# Design review: a minibinder against antibiotic biosynthesis monooxygenase

The starting design was a 94-residue minibinder that set its second and fifth helices against a mostly helical patch of antibiotic biosynthesis monooxygenase. All structures and binding outcomes here were predicted in silico, and none was measured.

Target sequence: MEAIGLLVTLEARPGKEADAEAFLKSAQPLARNENGTLKWYAIKIGPGKFGIFDTFANEAGRNAHLTGEIAKTLGARANELFATPPQVEKVEILASTPSKN

Starting design: MALSKEEVLKDFSDVLKELEKEVKAGAKFTEIFDIIYKYFNGIMNNPERYYPQKKEVYKFLKDLEKFLEKYKKRLGLMVSLKLVIEDLEEEAKK

Predicted complex (target, then binder):
Amino acid sequence: MEAIGLLVTLEARPGKEADAEAFLKSAQPLARNENGTLKWYAIKIGPGKFGIFDTFANEAGRNAHLTGEIAKTLGARANELFATPPQVEKVEILASTPSKN
Amino acid sequence: MALSKEEVLKDFSDVLKELEKEVKAGAKFTEIFDIIYKYFNGIMNNPERYYPQKKEVYKFLKDLEKFLEKYKKRLGLMVSLKLVIEDLEEEAKK
């Protein structure tokens, strides 16, 4: 059950918009391999503005993601790609619908 | 098995010394991240070993925050690790 999540907001440096988008797309296979990450969305909010929304069953899964390869590489490249430090918010999932099949 | 107070204090002293040594030797963000991650993994996967010594764990997490703040210009902000530290501090307060 998806109980909690992370809401990440990212603002690319001028001239780094394409690199930031490419980085986020490149993280998809890493997210897929994280057993505790139930859903993971890289999103474009607007020109130069991006985000990640992901969900977990519990704090153990969220902390595993926060200490995982995506978090490490995002942190290592943050000064290169983003104008401000990534904003990361812990969220509770108040409601959701099942995936339609 | 729970660690004694002395064992916990030694483990925490050793990792803080290792972190300081590595930063002074020029370690990169990812290298410091890896050291901290290994220790967090130990605590998160073994809470019964560490949390009988909650005061010592809490002090360590505060010292780790000070370490990250001290070196933020060299290492950059480690936002994800700071969020994990906050969770572990809240658990240690219980």
């Amino acid at each position: 059950m998806e109980a909690i999540g992370l809401l990440v907001t990212l603002e690319a440096r001028p001239g780094k918009e394409a690199d930031a988008e490419a980085f986020l797309k490149s993280a998809q296979p890493l997210a897929r391999n994280e057993n505790g990450t139930l859903k993971w969305y890289a999103i474009k909010i607007g020109p130069g503005k991006f985000g990640i929304f992901d969900t977990f069953a519990n704090e153990a899964g969220r902390n595993a993601h926060l200490t995982g390869e995506i978090a490490k590489t995002l942190g290592a490249r943050a000064n290169e790609l983003f104008a401000t430090p990534p904003q990361v918010e812990k969220v509770e999932i108040l409601a959701s619908t099942p995936s339609k099949n | 098995m729970a660690l004694s107070k002395e064992e916990v204090l030694k483990d925490f002293s050793d990792v803080l010394k290792e972190l300081e040594k590595e930063v002074k030797a020029g370690a990169k963000f990812t290298e410091i991240f890896d050291i901290i991650y290994k220790y967090f993994n130990g605590i998160m996967n073994n809470p019964e070993r560490y949390y009988p010594q909650k005061k010592e764990v809490y002090k360590f997490l505060k010292d780790l925050e000070k370490f990250l703040e001290k070196y933020k210009k060299r290492l950059g902000l480690m936002v994800s690790l700071k969020l994990v530290i906050e969770d572990l501090e809240e658990e240690a307060k219980k």

Binder helix 2 lay along the target's helices, with F29 on target K72, G75 and A76, F33 on T67, A71 and K72, Y37 on T67, and M44 on N63. Binder T30 and D34 both met target K72. From helix 5, V79, S80, L83, V84 and D87 covered a surface running from target E59, N63 and L66 to the strand carrying V88 and K90.

Each mutant was made from the best design so far, called the reference, and compared with it.

## Helix 5 and the preceding loop

The first mutant was L83→I. Binder L83 had packed against target L66, V88 and K90, with a backbone hydrogen bond to K90. With isoleucine in place, the binder was predicted to match the reference.

I83 kept the same packing partners without the hydrogen bond, while binder F29 drew away from target K72 and binder D87 from target E59. An aliphatic side chain of the same size apparently served about as well. L83 stayed.

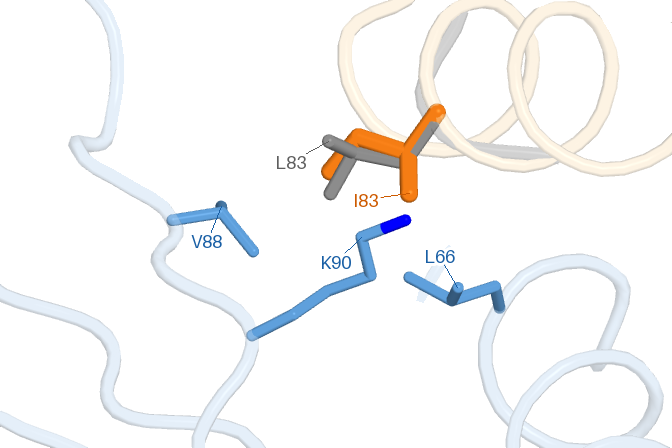
L83→I beside target L66, V88 and K90, with the old side chain in gray, the new one in orange and target residues in blue. These views use one predicted model apiece and draw its polar contacts as dashes; the discussion ignores those that don't recur across predictions.

L77→D changed a binder loop residue that had rested on target P85. The model flagged this mutant as probably far tighter than the reference.

D77 had no steady contact with the target. Elsewhere, binder D87 gained a salt bridge to target R62, and binder F29 lost touch with target K72. The benefit may have been indirect, with a polar loop residue letting helix 5 settle more favorably, but the contacts did not establish this. L77→D was carried forward in the new reference.

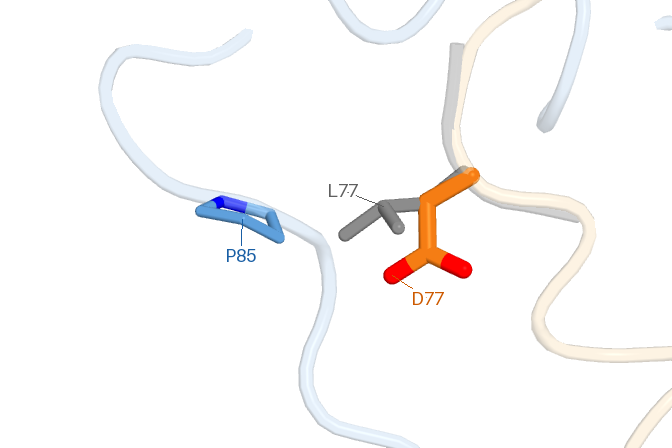
L77→D with target P85.

L83→Q put a polar amide in place of the leucine lying against target L66, V88 and K90. Binding dropped sharply, according to the model.

Q83 kept that packing and the backbone hydrogen bond to target K90, and added a hydrogen bond to the backbone of target V88. Binder D87 lost a hydrogen bond that it made to target N63 in the reference. The added bond probably could not repay the cost of stripping water from an amide between nonpolar side chains.

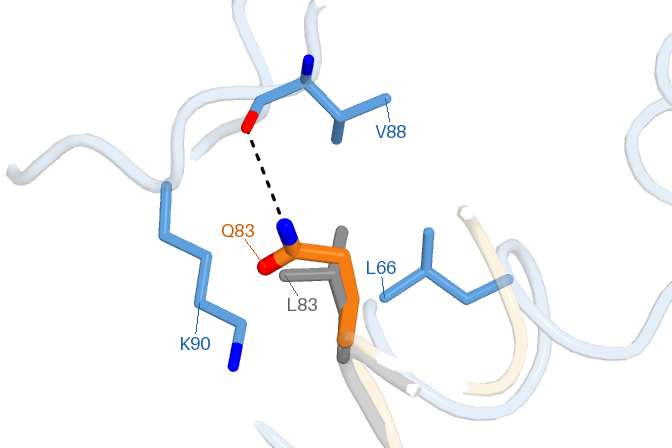
L83→Q with target L66, V88 and K90.

L83→F offered the same site, bounded by target L66, V88 and K90, an aromatic ring. With this change, the binder was predicted to underperform the reference by a wide margin.

F83 touched target V88 and K90 but lost L66 and the backbone hydrogen bond. Salt bridges from binder E86 to target K90 and from binder D87 to target R62 also disappeared. The ring was likely too bulky to sit as leucine had, which suggested that shape mattered here along with hydrophobicity.

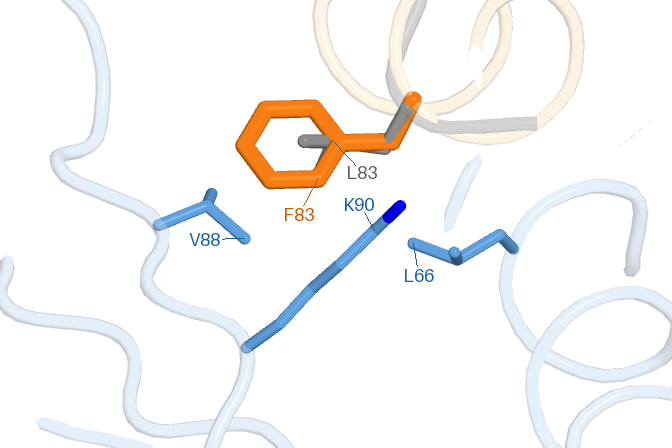
L83→F with target L66, V88 and K90.

## Polar contacts on helices 2 and 5

D34→W replaced the helix 2 aspartate that formed a salt bridge with target K72. This mutant was flagged as probably far looser than the reference in the prediction.

The model could not place it on the target with confidence, so there were no new contacts to interpret. The lost charge pair and the bulk of the indole were both plausible causes, and this change could not separate them.

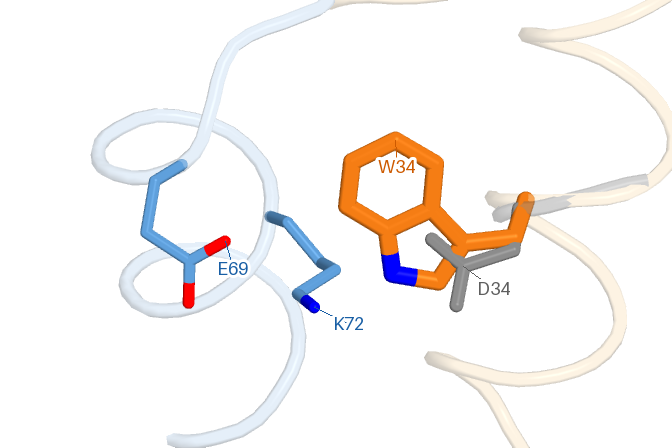
D34→W with target E69 and K72.

D87→Q removed a charge from helix 5. Binder D87 had formed salt bridges with target R62 and K90 and had packed against and hydrogen-bonded to N63, while sitting near the like-charged E59. Modelled binding fell steeply.

Q87 only rested against target E59, and binder E86 lost its salt bridge to target K90 as well. Any relief from repulsion seemed too small to make up for the lost polar network.

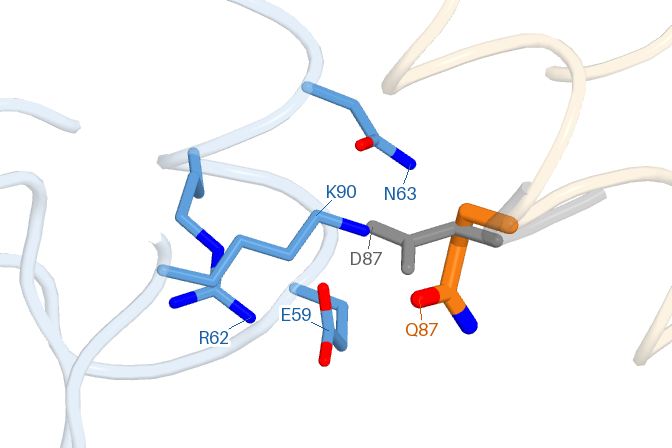
D87→Q with target E59, R62, N63 and K90.

S80→D changed a serine that lay against target L66 and hydrogen-bonded to its backbone. With aspartate there, the binder fell far short of the reference in predicted binding.

D80 touched target L66 and A71 but made no hydrogen bond. A serine hydroxyl can donate to a backbone carbonyl, whereas a charged carboxylate cannot, so the change probably left an unsatisfied charge in the interface.

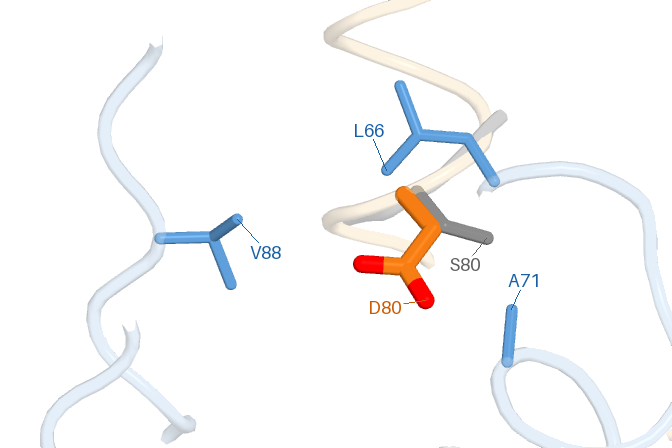
S80→D with target L66, A71 and V88.

D87→T put a short, neutral side chain where aspartate had engaged target R62, N63 and K90. The model marked it as probably looser than the reference.

T87 packed against target E59 and hydrogen-bonded to K90, but the aspartate's salt bridges and its bond to target N63 were gone. Keeping a polar link to the lysine may explain why threonine cost less than glutamine.

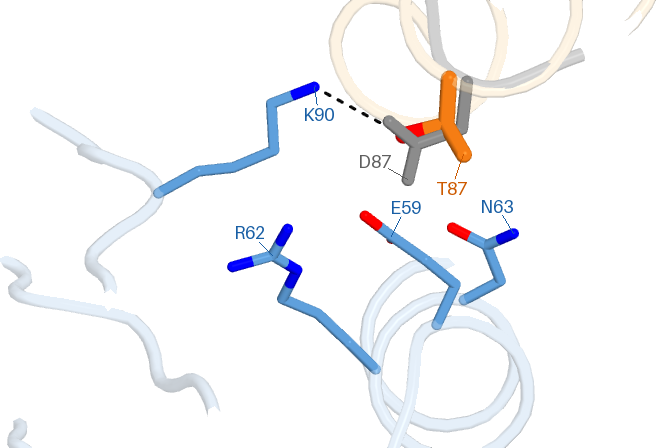
D87→T with target E59, R62, N63 and K90.

D87→Y exchanged the same aspartate, the partner of target R62, N63 and K90, for a large aromatic residue. Binding held about steady, per the model.

Y87 lay against target E59 and N63 with no salt bridges, and the pairing of binder E86 with target K90 was lost too. Charge was therefore not indispensable here. The broad ring may have compensated through packing in a way that glutamine and threonine could not. The reference kept D87.

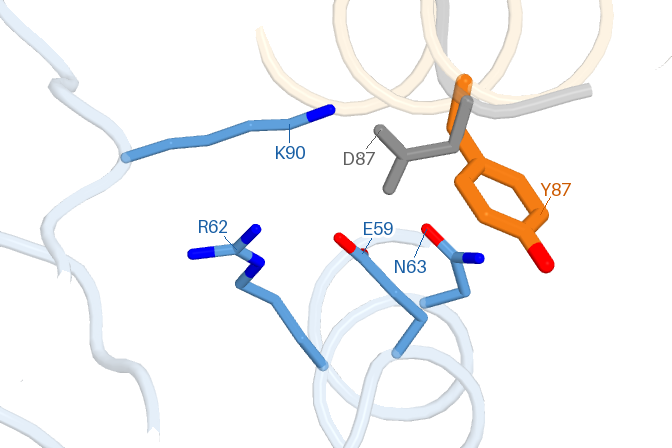
D87→Y with target E59, R62, N63 and K90.

## The phenylalanines of helix 2

F29→I replaced the ring that covered target G75 and A76. With isoleucine in place, the binder was predicted to do far worse than the reference.

I29 reached only target A76. Binder F33 shifted off target T67 and A71 and onto G75, binder D77 came against target P85, and binder D87 lost its salt bridge to target R62. Glycine and alanine leave a flat stretch of helix that suits a ring, and the shorter, branched replacement apparently altered how the whole binder sat.

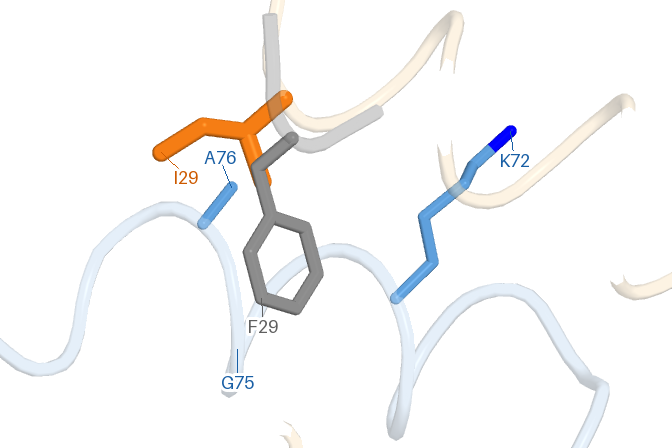
F29→I with target K72, G75 and A76.

F33→Y added a hydroxyl to the ring packed against target T67, A71 and K72. The prediction was that it probably bound more loosely than the reference.

Y33 hydrogen-bonded to the backbone of target L66, T67 and G68 and still packed against T67 and K72, but no longer against A71. Accommodating the hydroxyl likely cost more in nonpolar fit and lost hydration than the new bonds returned.

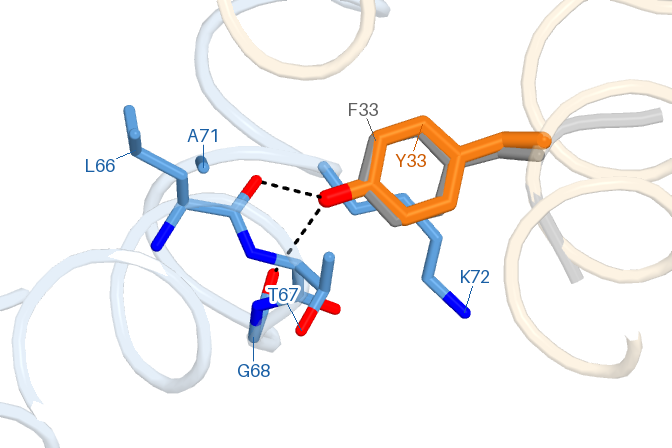
F33→Y with target L66, T67, G68, A71 and K72.

## Around target L66 and T67

L81→G removed a helix 5 side chain that only grazed target L66 and T67. Computed binding dropped a long way.

No reliable bound arrangement emerged for this mutant. Such light contact did not explain so large a loss. Glycine tends to destabilize helices, and the leucine may also have supported the binder's own fold.

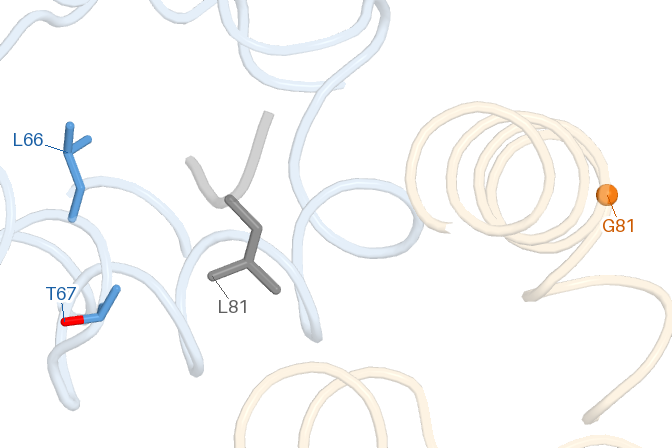
L81→G, laid onto the reference's pose, with target L66 and T67.

S80→T added a methyl group to the serine that hydrogen-bonded to the backbone of target L66. With threonine there, predicted binding was level with the reference.

T80 kept that bond and packed against target L66 and A71, while binder L81 gained contact with target T67. Since aspartate had also reached target A71, the hydroxyl looked like the important feature at this position. S80 was retained.

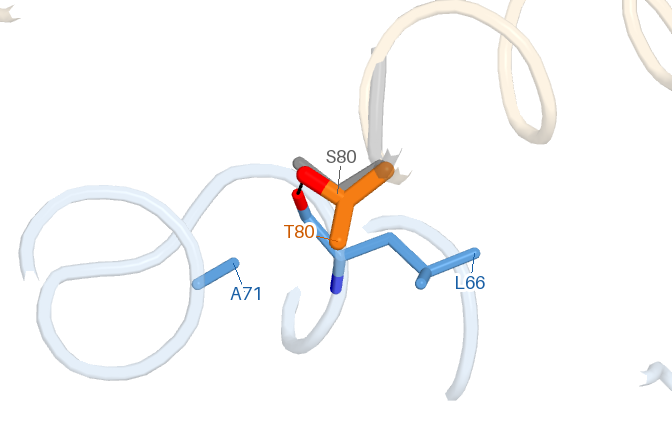
S80→T with target L66 and A71.

F33→Q swapped the ring on target T67, A71 and K72 for a flexible polar chain. The model flagged it as probably much looser than the reference.

Q33 kept only target K72. Binder T30 moved from target K72 to A76, and the backbone of target L66 hydrogen-bonded to binder Y37 instead of S80. Both substitutions at position 33 had lost target A71, which suggested that nonpolar packing there helped hold the helices in register.

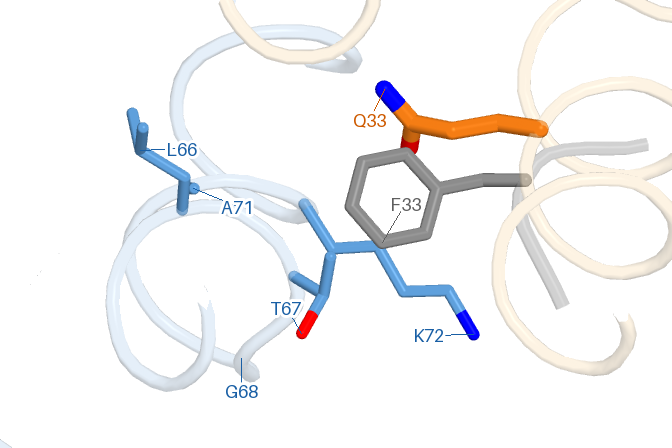
F33→Q with target L66, T67, G68, A71 and K72.

Y37→R placed a long, positive side chain where tyrosine had simply leaned on target T67. Binding rose, according to the model.

R37 preserved that packing, hydrogen-bonded to the backbone of target T67 and formed a salt bridge with target E69. Binder L81 also settled onto target T67. These gains probably outweighed the arginine's closeness to the positive target K72. Y37→R was carried forward, joining L77→D in the reference.

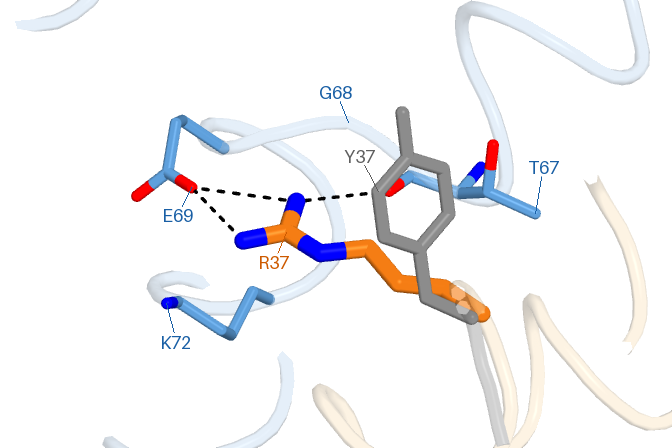
Y37→R with target T67, G68, E69 and K72.

V84→T replaced a valine packed against target N63 and L66 with a polar residue of similar shape. With this change, the binder was predicted to perform about as well as the reference.

T84 packed against and hydrogen-bonded to target N63, and touched T67 in place of L66. Binder D87 stopped packing against target N63. The polar gain and the nonpolar loss seemed to cancel, and V84 stayed.

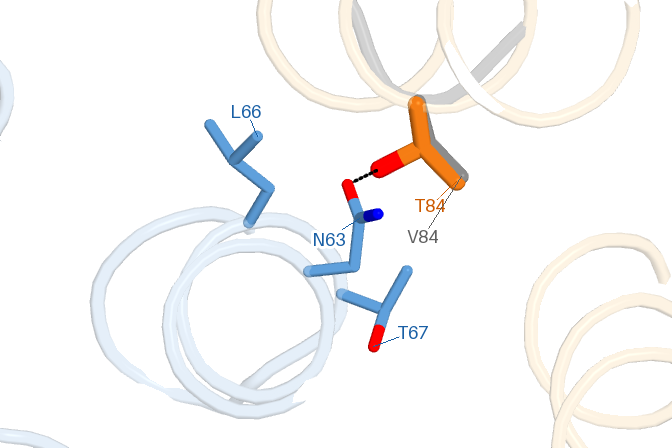
V84→T with target N63, L66 and T67.

## The whole interface

The best design carried L77→D/Y37→R. Its predicted binding was far better than that of the starting design, and its interface was modelled with confidence.

Final design: MALSKEEVLKDFSDVLKELEKEVKAGAKFTEIFDIIRKYFNGIMNNPERYYPQKKEVYKFLKDLEKFLEKYKKRLGDMVSLKLVIEDLEEEAKK

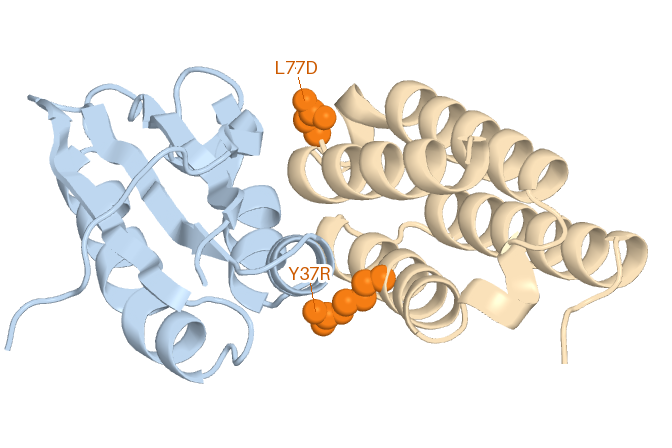
The final complex, with the target in pale blue, the binder in pale orange and the side chains of L77→D/Y37→R as orange spheres.

On binder helix 2, the predictions favored phenylalanine at position 29, over target G75 and A76, and at 33, against target T67, A71 and K72. They also favored complementary charges beside those rings, with aspartate at 34 facing target K72 and arginine at 37 reaching target E69. In the binder's loop, aspartate at 77 was strongly preferred to leucine, although it made no lasting contact.

On helix 5, they favored a small hydroxyl side chain at 80 for the backbone of target L66, leucine at 81, and a medium aliphatic residue at 83 between target L66 and V88. Position 84 accepted valine or threonine. Position 87 did best with either an aspartate bridging target R62 and K90 or a tyrosine lying on target E59 and N63.

The predictions argued against isoleucine at binder position 29, polar groups at 33 or 83, large rings at 34 or 83, a carboxylate at 80, glycine at 81, and glutamine or threonine at 87. Extra hydrogen bonds did not rescue polar side chains at 33 or 83, where the target appeared to want a close nonpolar fit.